Interviewer: What is the target, and where does the binder sit?

Designer: The target is the Helicobacter UPF0102 protein NCTC12410_01657. A 76-residue minibinder with three helices lies against a helical stretch of it and a neighbouring loop. All structures and binding effects here are computed predictions, not measurements.

Interviewer: The target sequence is: MPTHTPRNQSRSKGVAGEEKACKWLESKGFKILARNYCTQFGEIDIIALRDNLLHFIEVKTFAADSLSPRYAITTKKLEKIYASIDVLLFTCRDLWLATESTIPKCKHDTYAIIRTLQALHIDPQNCQYCVDALLIWGDNIELLENISLE

The starting binder, our first baseline, is: MEEVKRLAKQARELKALVLKKIEDIAAQGGDNIEPEDLEILRELIREYARVYDQLKGAIARAEAEGYAEEVKRVFQ

Here is the predicted structure of the unmutated complex.
């Protein structure tokens, strides 16, 4: 009678929560570049652009009656996010060599990101970026910007 | 044309190293990424980017010199 409890409860995979997050972000001037961007290292919930800054956003949902939800990214999660960013930037440069990319599992999303940035005349290799957390509880949404650096 | 061939070979070799490093890190388990491995990966990606930019320039020069069809064959 072992009590193996599955740990696959995904708070960031709620369809309604992600849609609410994206609509809120758009209302704040963000352009959504990708959702659920996958690599061998993990998944980035939302990639968005505002003021020539790339935001890599982790979405966290809390109980609706939370008073003051808090979020601290773990070192391990942050390392996975950085690895995924490195893969994205590598893939953006590699596309003209016409080699099938095996790095991101969602190759289509990578092309869409590149086309959007090209249309805006933004070179992702020279674009600054940050990692954010978007906290959702009940009808509340709060963006914690730049949680990985100073 | 020799510049294009050299840089293309170098770019392919670096791409293979980047892909191998990514696979090696992923095989170690998603929760056990060493910061040193990430730095090595970043260095490989930077070198690939440098060679890629040099290759783009070399291709443009070779095409201007009339070698467009030969350039295409290098990437076949």
């Amino acid at each position: 009678m072992p009590t193996h409890t599955p740990r696959n409860q995904s708070r960031s995979k709620g369809v309604a929560g992600e849609e609410k997050a994206c609509k809120w972000l758009e209302s704040k001037g963000f352009k959504i570049l990708a959702r659920n961007y996958c690599t061998q290292f993990g998944e980035i919930d939302i990639i968005a652009l505002r003021d020539n800054l790339l935001h890599f956003i982790e979405v966290k949902t809390f109980a609706a009656d939370s008073l003051s939800p808090r979020y601290a990214i773990t070192t391990k999660k942050l390392e996975k996010i950085y690895a995924s960013i490195d893969v994205l930037l590598f893939t953006c440069r590699d596309l003209w060599l016409a080699t099938e990319s095996t790095i991101p599992k969602c190759k289509h999303d990578t092309y869409a990101i590149i086309r959007t940035l090209q249309a805006l005349h933004i070179d992702p290799q020279n674009c600054q970026y940050c990692v954010d957390a978007l906290l959702i509880w009940g009808d509340n949404i709060e963006l914690l910007e730049n949680i990985s650096l100073e | 044309m020799e510049e294009v061939k050299r840089l293309a070979k170098q770019a392919r070799e670096l791409k293979a190293l980047v892909l191998k490093k990514i696979e090696d890190i992923a095989a170690q388990g998603g929760d056990n990424i060493e910061p040193e491995d990430l730095e090595i990966l970043r260095e490989l990606i930077r070198e690939y980017a440098r060679v890629y930019d040099q290759l783009k320039g070399a291709i443009a020069r070779a095409e201007a010199e009339g070698y467009a069809e030969e350039v295409k064959r290098v990437f076949q």

What does D31→N do in the binder loop after helix 1?

Designer: Predicted binding is about the same, so the baseline stays. D31 forms a salt bridge with target K80 and a backbone hydrogen bond with target K76. Neutral asparagine only grazes both, and binder I22 loses its contact with target F41. Those interactions appear dispensable here.

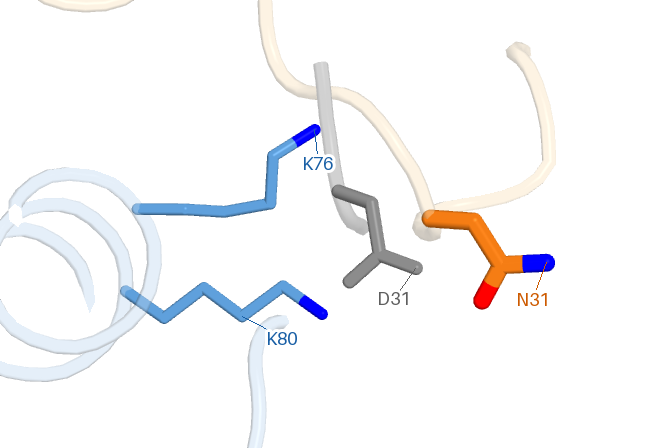
D31→N beside target K76 and K80, with the old side chain gray, the new one orange and target residues blue. Only one of the repeated predictions is pictured each time, with dashes for its possible hydrogen bonds; the text follows the consensus of the predictions, so the two can differ.

Interviewer: What about D31→I + Y48→N?

Designer: That mutant is a far poorer predicted binder. In the baseline, Y48 on helix 2 rests against target F90 and D94 and hydrogen bonds to D94. The mutant has no reliable pose, so its contacts are unknown. Losing a large ring may matter, but the two mutations cannot be separated.

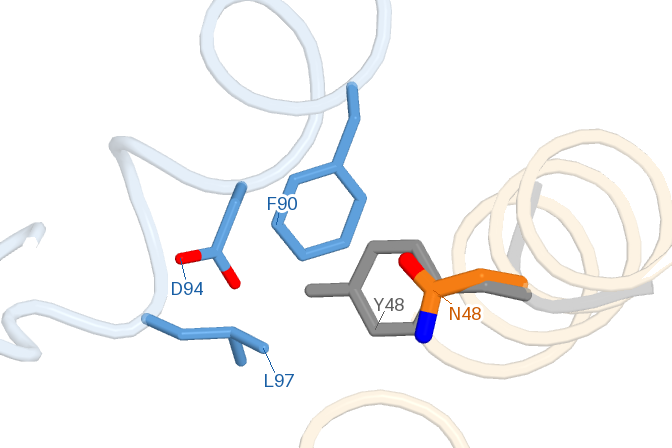
Y48→N, overlaid on the baseline pose, with target F90, D94 and L97.

Interviewer: And G30→Q, in the loop?

Designer: It is a better predicted binder and becomes the baseline. Glycine hardly reaches target K80, whereas glutamine makes a backbone hydrogen bond with it and lies against target F41. Having a side chain here probably helps cover that aromatic ring. Meanwhile, binder Y48 shifts its packing from target D94 to R93.

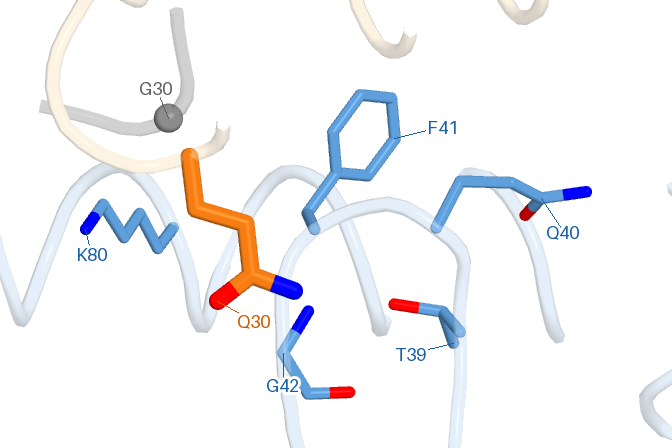
G30→Q with target Q40, F41 and K80.

Interviewer: How does L41→K fare, on helix 2?

Designer: Predicted binding is far poorer, and leucine stays. Binder L41 sits against target F41, while the lysine mutant cannot be placed with confidence. A charged group is probably costly beside that nonpolar ring.

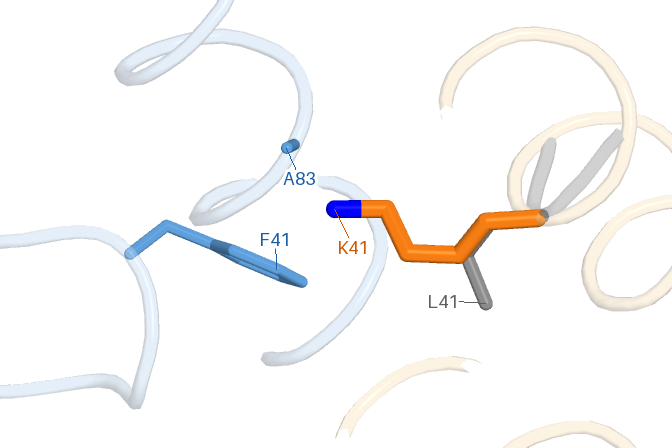
L41→K, overlaid on the baseline pose, with target F41 and A83.

Interviewer: And L41→H?

Designer: This too is a far poorer predicted binder. Histidine gives up the contact with target F41 and only brushes target A83 and D86. Together, the two replacements suggest that this position needs a hydrophobic side chain.

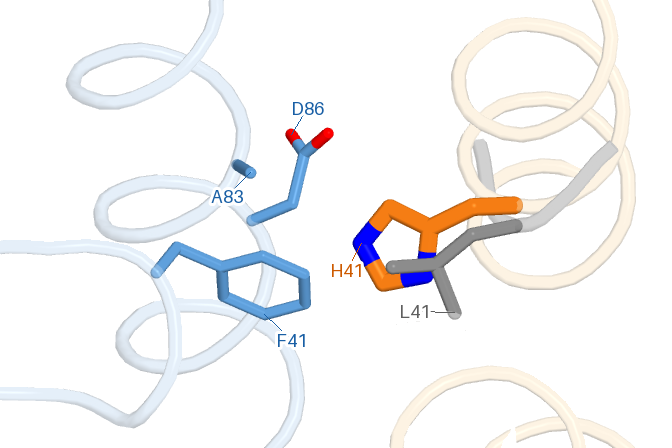
L41→H with target F41, A83 and D86.

Interviewer: What does Q76→R do at the binder's end?

Designer: It makes no real difference to predicted binding and is not kept. Neither side chain holds a steady contact with the target, so the added charge seems to have no partner.

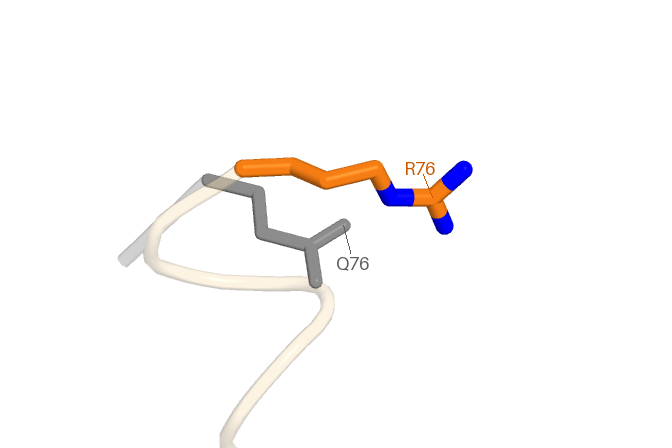
Q76→R, with no target residue near enough to draw.

Interviewer: What about L38→I + F75→M, on helices 2 and 3?

Designer: The pair gives a poorer predicted binder. L38 touches target E79 and A83, but isoleucine keeps only E79. Methionine settles against target L97, which F75 only skims, and binder R42 adds packing against target D86. Isoleucine's branching near the backbone may fit less well, though neither mutation is isolated.

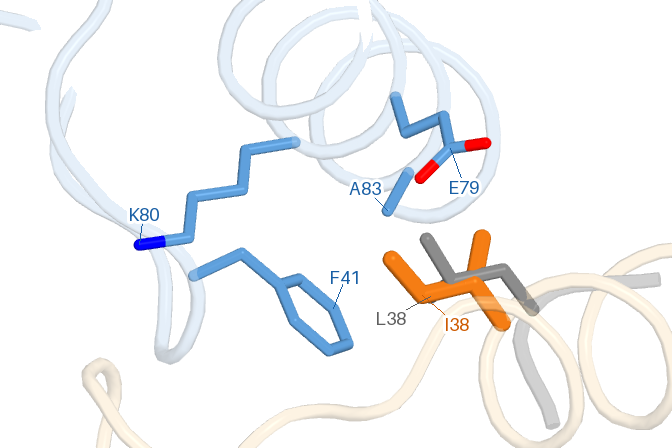
L38→I with target F41, E79, K80 and A83.

Interviewer: And Y48→F + A49→E, on helix 2?

Designer: It is a poorer predicted binder, so neither is kept. Phenylalanine retains the tyrosine's contacts with target F90 and R93 and adds L97. Glutamate touches target R93, as alanine does, and adds a salt bridge to it. These added contacts do not explain the decline.

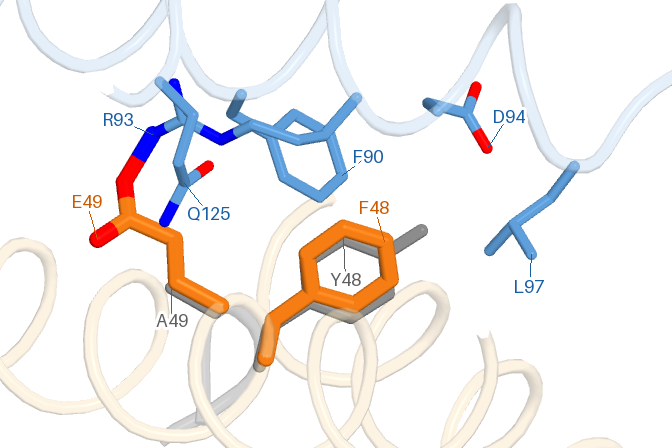
Y48→F + A49→E with target F90, R93, D94 and L97.

Interviewer: What comes of Y48→H + Y52→F?

Designer: Predicted binding is level with the baseline, which stands. Histidine keeps target F90 but loses R93. One helical turn along, phenylalanine keeps target R93 and L97 but loses W96. Binder K56 gains a salt bridge with target D123, while binder L55 leaves target L97, so gains and losses may balance.

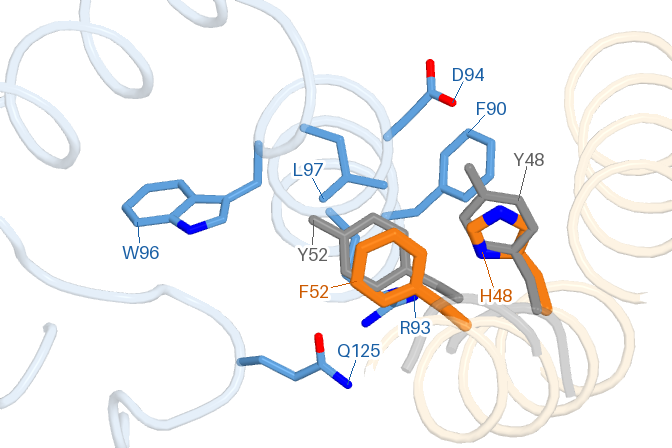
Y48→H + Y52→F with target F90, R93, W96 and L97.

Interviewer: How about K15→Y + Q30→T?

Designer: The result is a far poorer predicted binder, with no dependable pose. K15, on helix 1, lies against target F90 and D94 and forms a salt bridge with D94, while Q30 engages target F41 and K80. Disturbing two separate parts of the interface may be too much, but this mutant cannot apportion the loss.

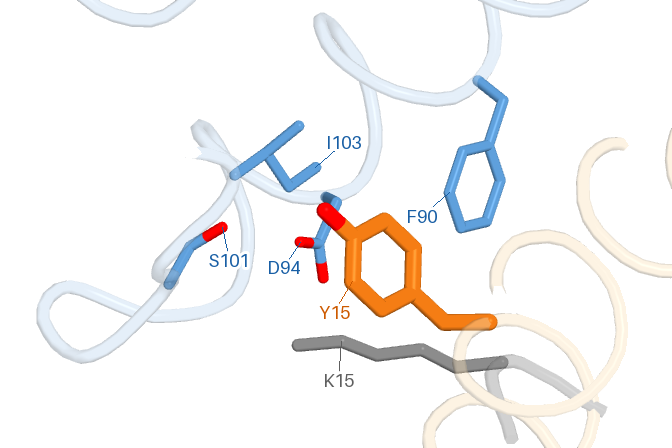
K15→Y, overlaid on the baseline pose, with target F90, D94, S101 and I103.

Interviewer: What does Y48→H do alone?

Designer: It is a comparable predicted binder, and tyrosine stays. The smaller ring again holds target F90 and lets go of R93. Binder A49 gains a backbone hydrogen bond with target Q125, and binder K56 pairs with target D123, which may compensate.

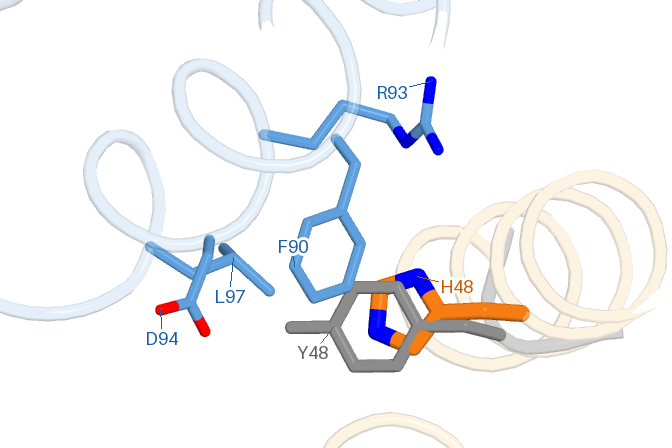
Y48→H with target F90, R93, D94 and L97.

Interviewer: And Y52→F alone?

Designer: That makes a better predicted binder and joins G30→Q in the baseline. Both rings contact target R93, W96 and L97, so the contacts do not explain the gain. Dropping the hydroxyl may suit these largely nonpolar surroundings. The benefit does not show alongside Y48→H, so it seems to depend on the neighbouring residue.

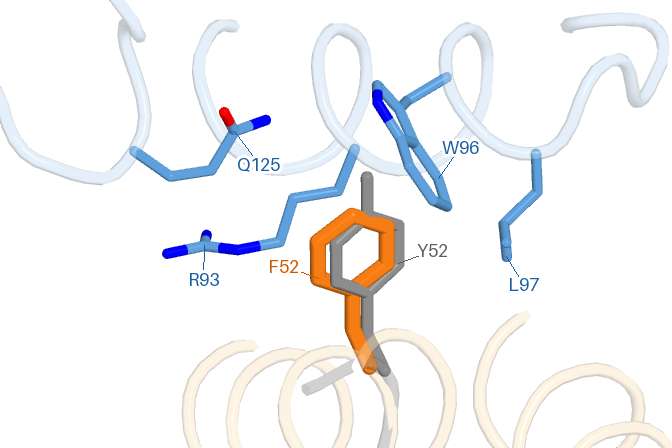
Y52→F with target R93, W96, L97 and Q125.

Interviewer: What about E39→R, on helix 2?

Designer: Predicted binding hardly moves, so the baseline holds. Neither residue touches the target steadily. A salt bridge appears between binder D53 and target R93, without evident benefit.

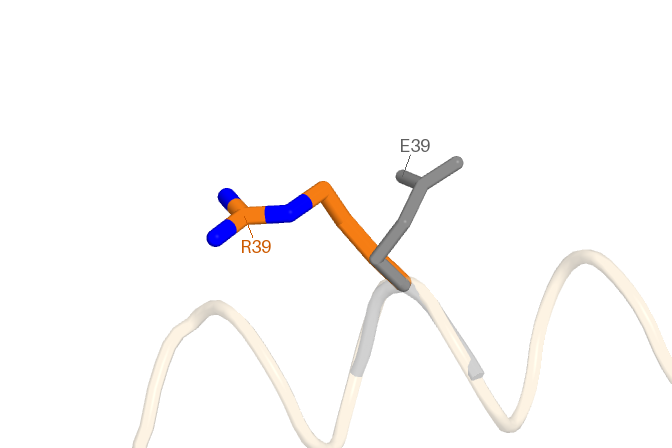
E39→R, with no target residue near enough to draw.

Interviewer: And P35→I + E39→R?

Designer: This is a better predicted binder, and both mutations enter the baseline. At the start of helix 2, proline scarcely meets target E79, whereas isoleucine nestles against target T75, K76 and E79. R39 only grazes target E79, while binder R42 gains a salt bridge with it and packing against target A83. Since E39→R alone changes little, isoleucine probably drives the gain by covering the nonpolar parts of polar side chains, though the mutations could cooperate.

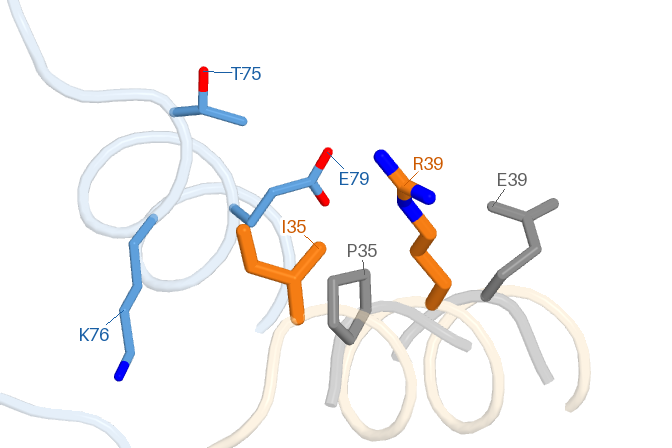
P35→I + E39→R with target T75, K76 and E79.

Interviewer: How does Y48→R compare?

Designer: It is a poorer predicted binder. Arginine keeps target F90 and trades packing against R93 for a salt bridge with D94, and binder D53 gains a hydrogen bond to target Q125. However, binder R42 loses its bridge to target E79, and binder A49 and F52 lose target R93 and W96, respectively. A ring may support the surrounding interface better than a flexible, charged chain.

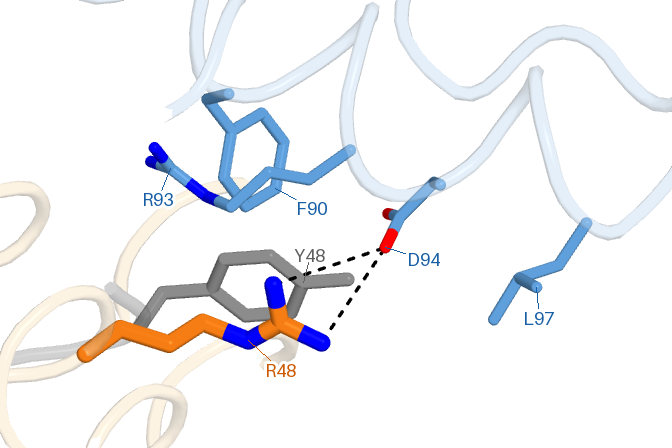
Y48→R with target F90, R93, D94 and L97.

Interviewer: What about V18→I + I45→V, on helices 1 and 2?

Designer: Predicted binding is essentially unchanged, and neither is kept. Position 18 touches target F90 either way. The shorter V45 keeps target D86 and F90 but loses V87, and binder R42 loses target A83. This paired exchange of similar hydrophobic residues seems tolerated.

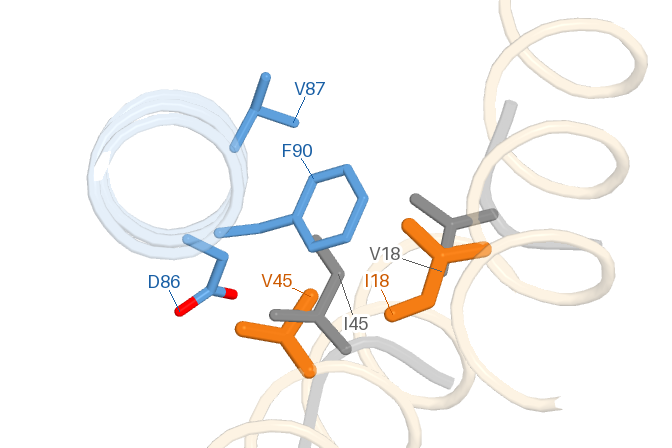
V18→I + I45→V with target D86, V87 and F90.

Interviewer: And I59→N, late in helix 2?

Designer: A poorer predicted binder results, so isoleucine stays. I59 leans on target W96, while asparagine loses that contact and only skims target L97. A small polar amide is probably a worse partner for the broad tryptophan ring. Binder R42 also loses its contact with target A83.

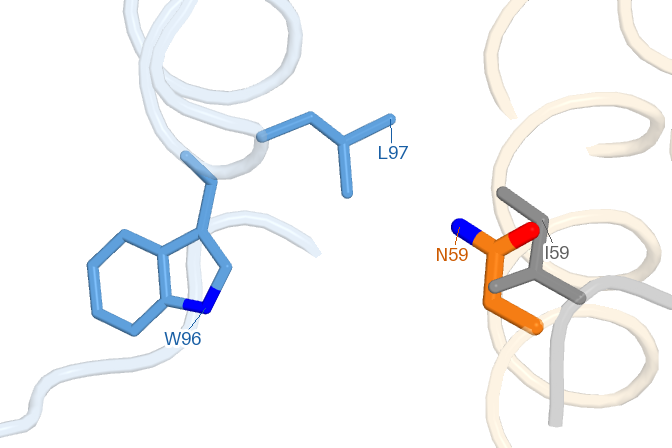
I59→N with target W96 and L97.

Interviewer: What happens with I33→Y + Y48→Q?

Designer: The mutant is a poorer predicted binder. In the loop, tyrosine keeps isoleucine's contacts with target F41 and K80 but loses the backbone hydrogen bond with K76. Glutamine keeps target F90 and replaces packing against R93 with a hydrogen bond. Binder I22 and A26 also leave target Q40, and binder Q30 leaves target F41. The bulkier Y33 may displace its neighbours, but either mutation could be responsible.

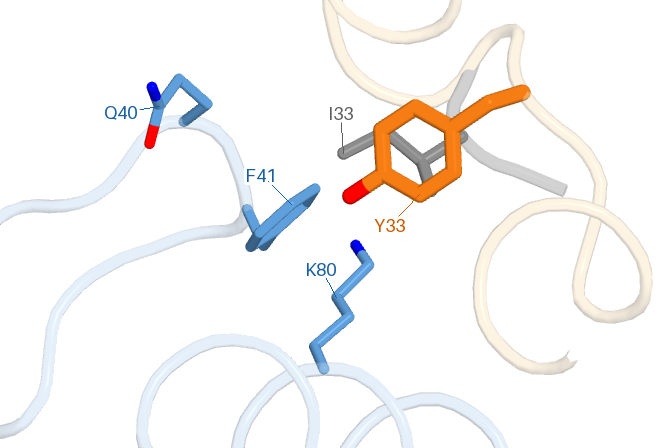
I33→Y with target Q40, F41 and K80.

Interviewer: And K15→Y alone?

Designer: It is a poorer predicted binder, so lysine remains. Tyrosine still lies against target F90 and D94 but cannot form the salt bridge with D94, which suggests that the charge matters. The loss is smaller than with K15→Y + Q30→T, although the baselines differ.

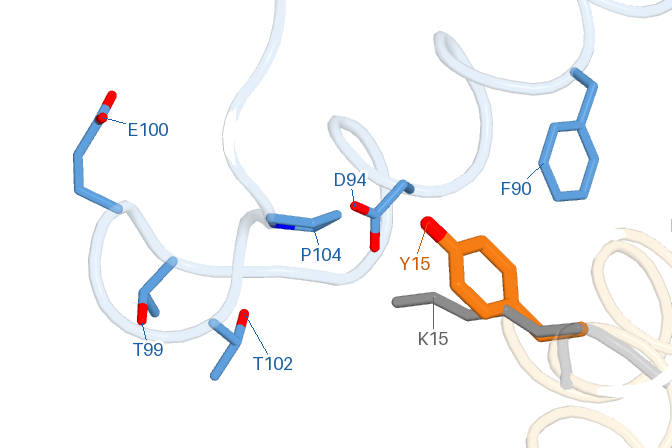
K15→Y with target F90, D94, T99 and E100.

Interviewer: Which design comes out best overall?

Designer: The one carrying G30→Q + P35→I + E39→R + Y52→F. It is a far better predicted binder than the start, with a confidently modelled interface.

Its sequence is: MEEVKRLAKQARELKALVLKKIEDIAAQGQDNIEIEDLRILRELIREYARVFDQLKGAIARAEAEGYAEEVKRVFQ

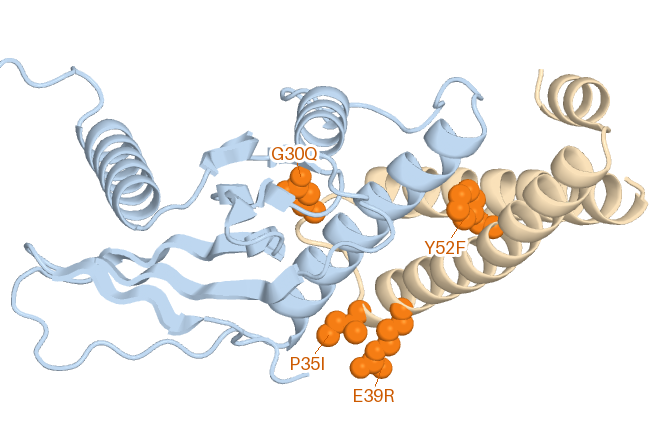
The whole final complex, with the target pale blue, the binder pale orange and side chains that differ from the start as orange spheres.

Interviewer: What does this target want from a binder?

Designer: The predictions favor a mostly hydrophobic face bordered by well-placed charges. Around target F41, they favor leucine at binder position 41 and glutamine over glycine at 30, with binder I25, I33 and L38 completing the cover. Nearby, they favor isoleucine at 35, seen together with R39, against target T75, K76 and E79.

Target F90 is met by aliphatic side chains at binder positions 18, 19 and 45 and a ring at 48, where tyrosine is the safest choice. Around target W96 and L97, the predictions favor phenylalanine at 52 and a hydrophobic residue at 59. They also favor binder K15 opposite target D94, while binder R42 bridges target E79 and D86, although no mutant tests that position.

They argue against polar or charged side chains at binder position 41, asparagine at 59, arginine at 48 and tyrosine at 15. An extra salt bridge does not by itself make a better predicted binder, particularly when packing is lost along the way.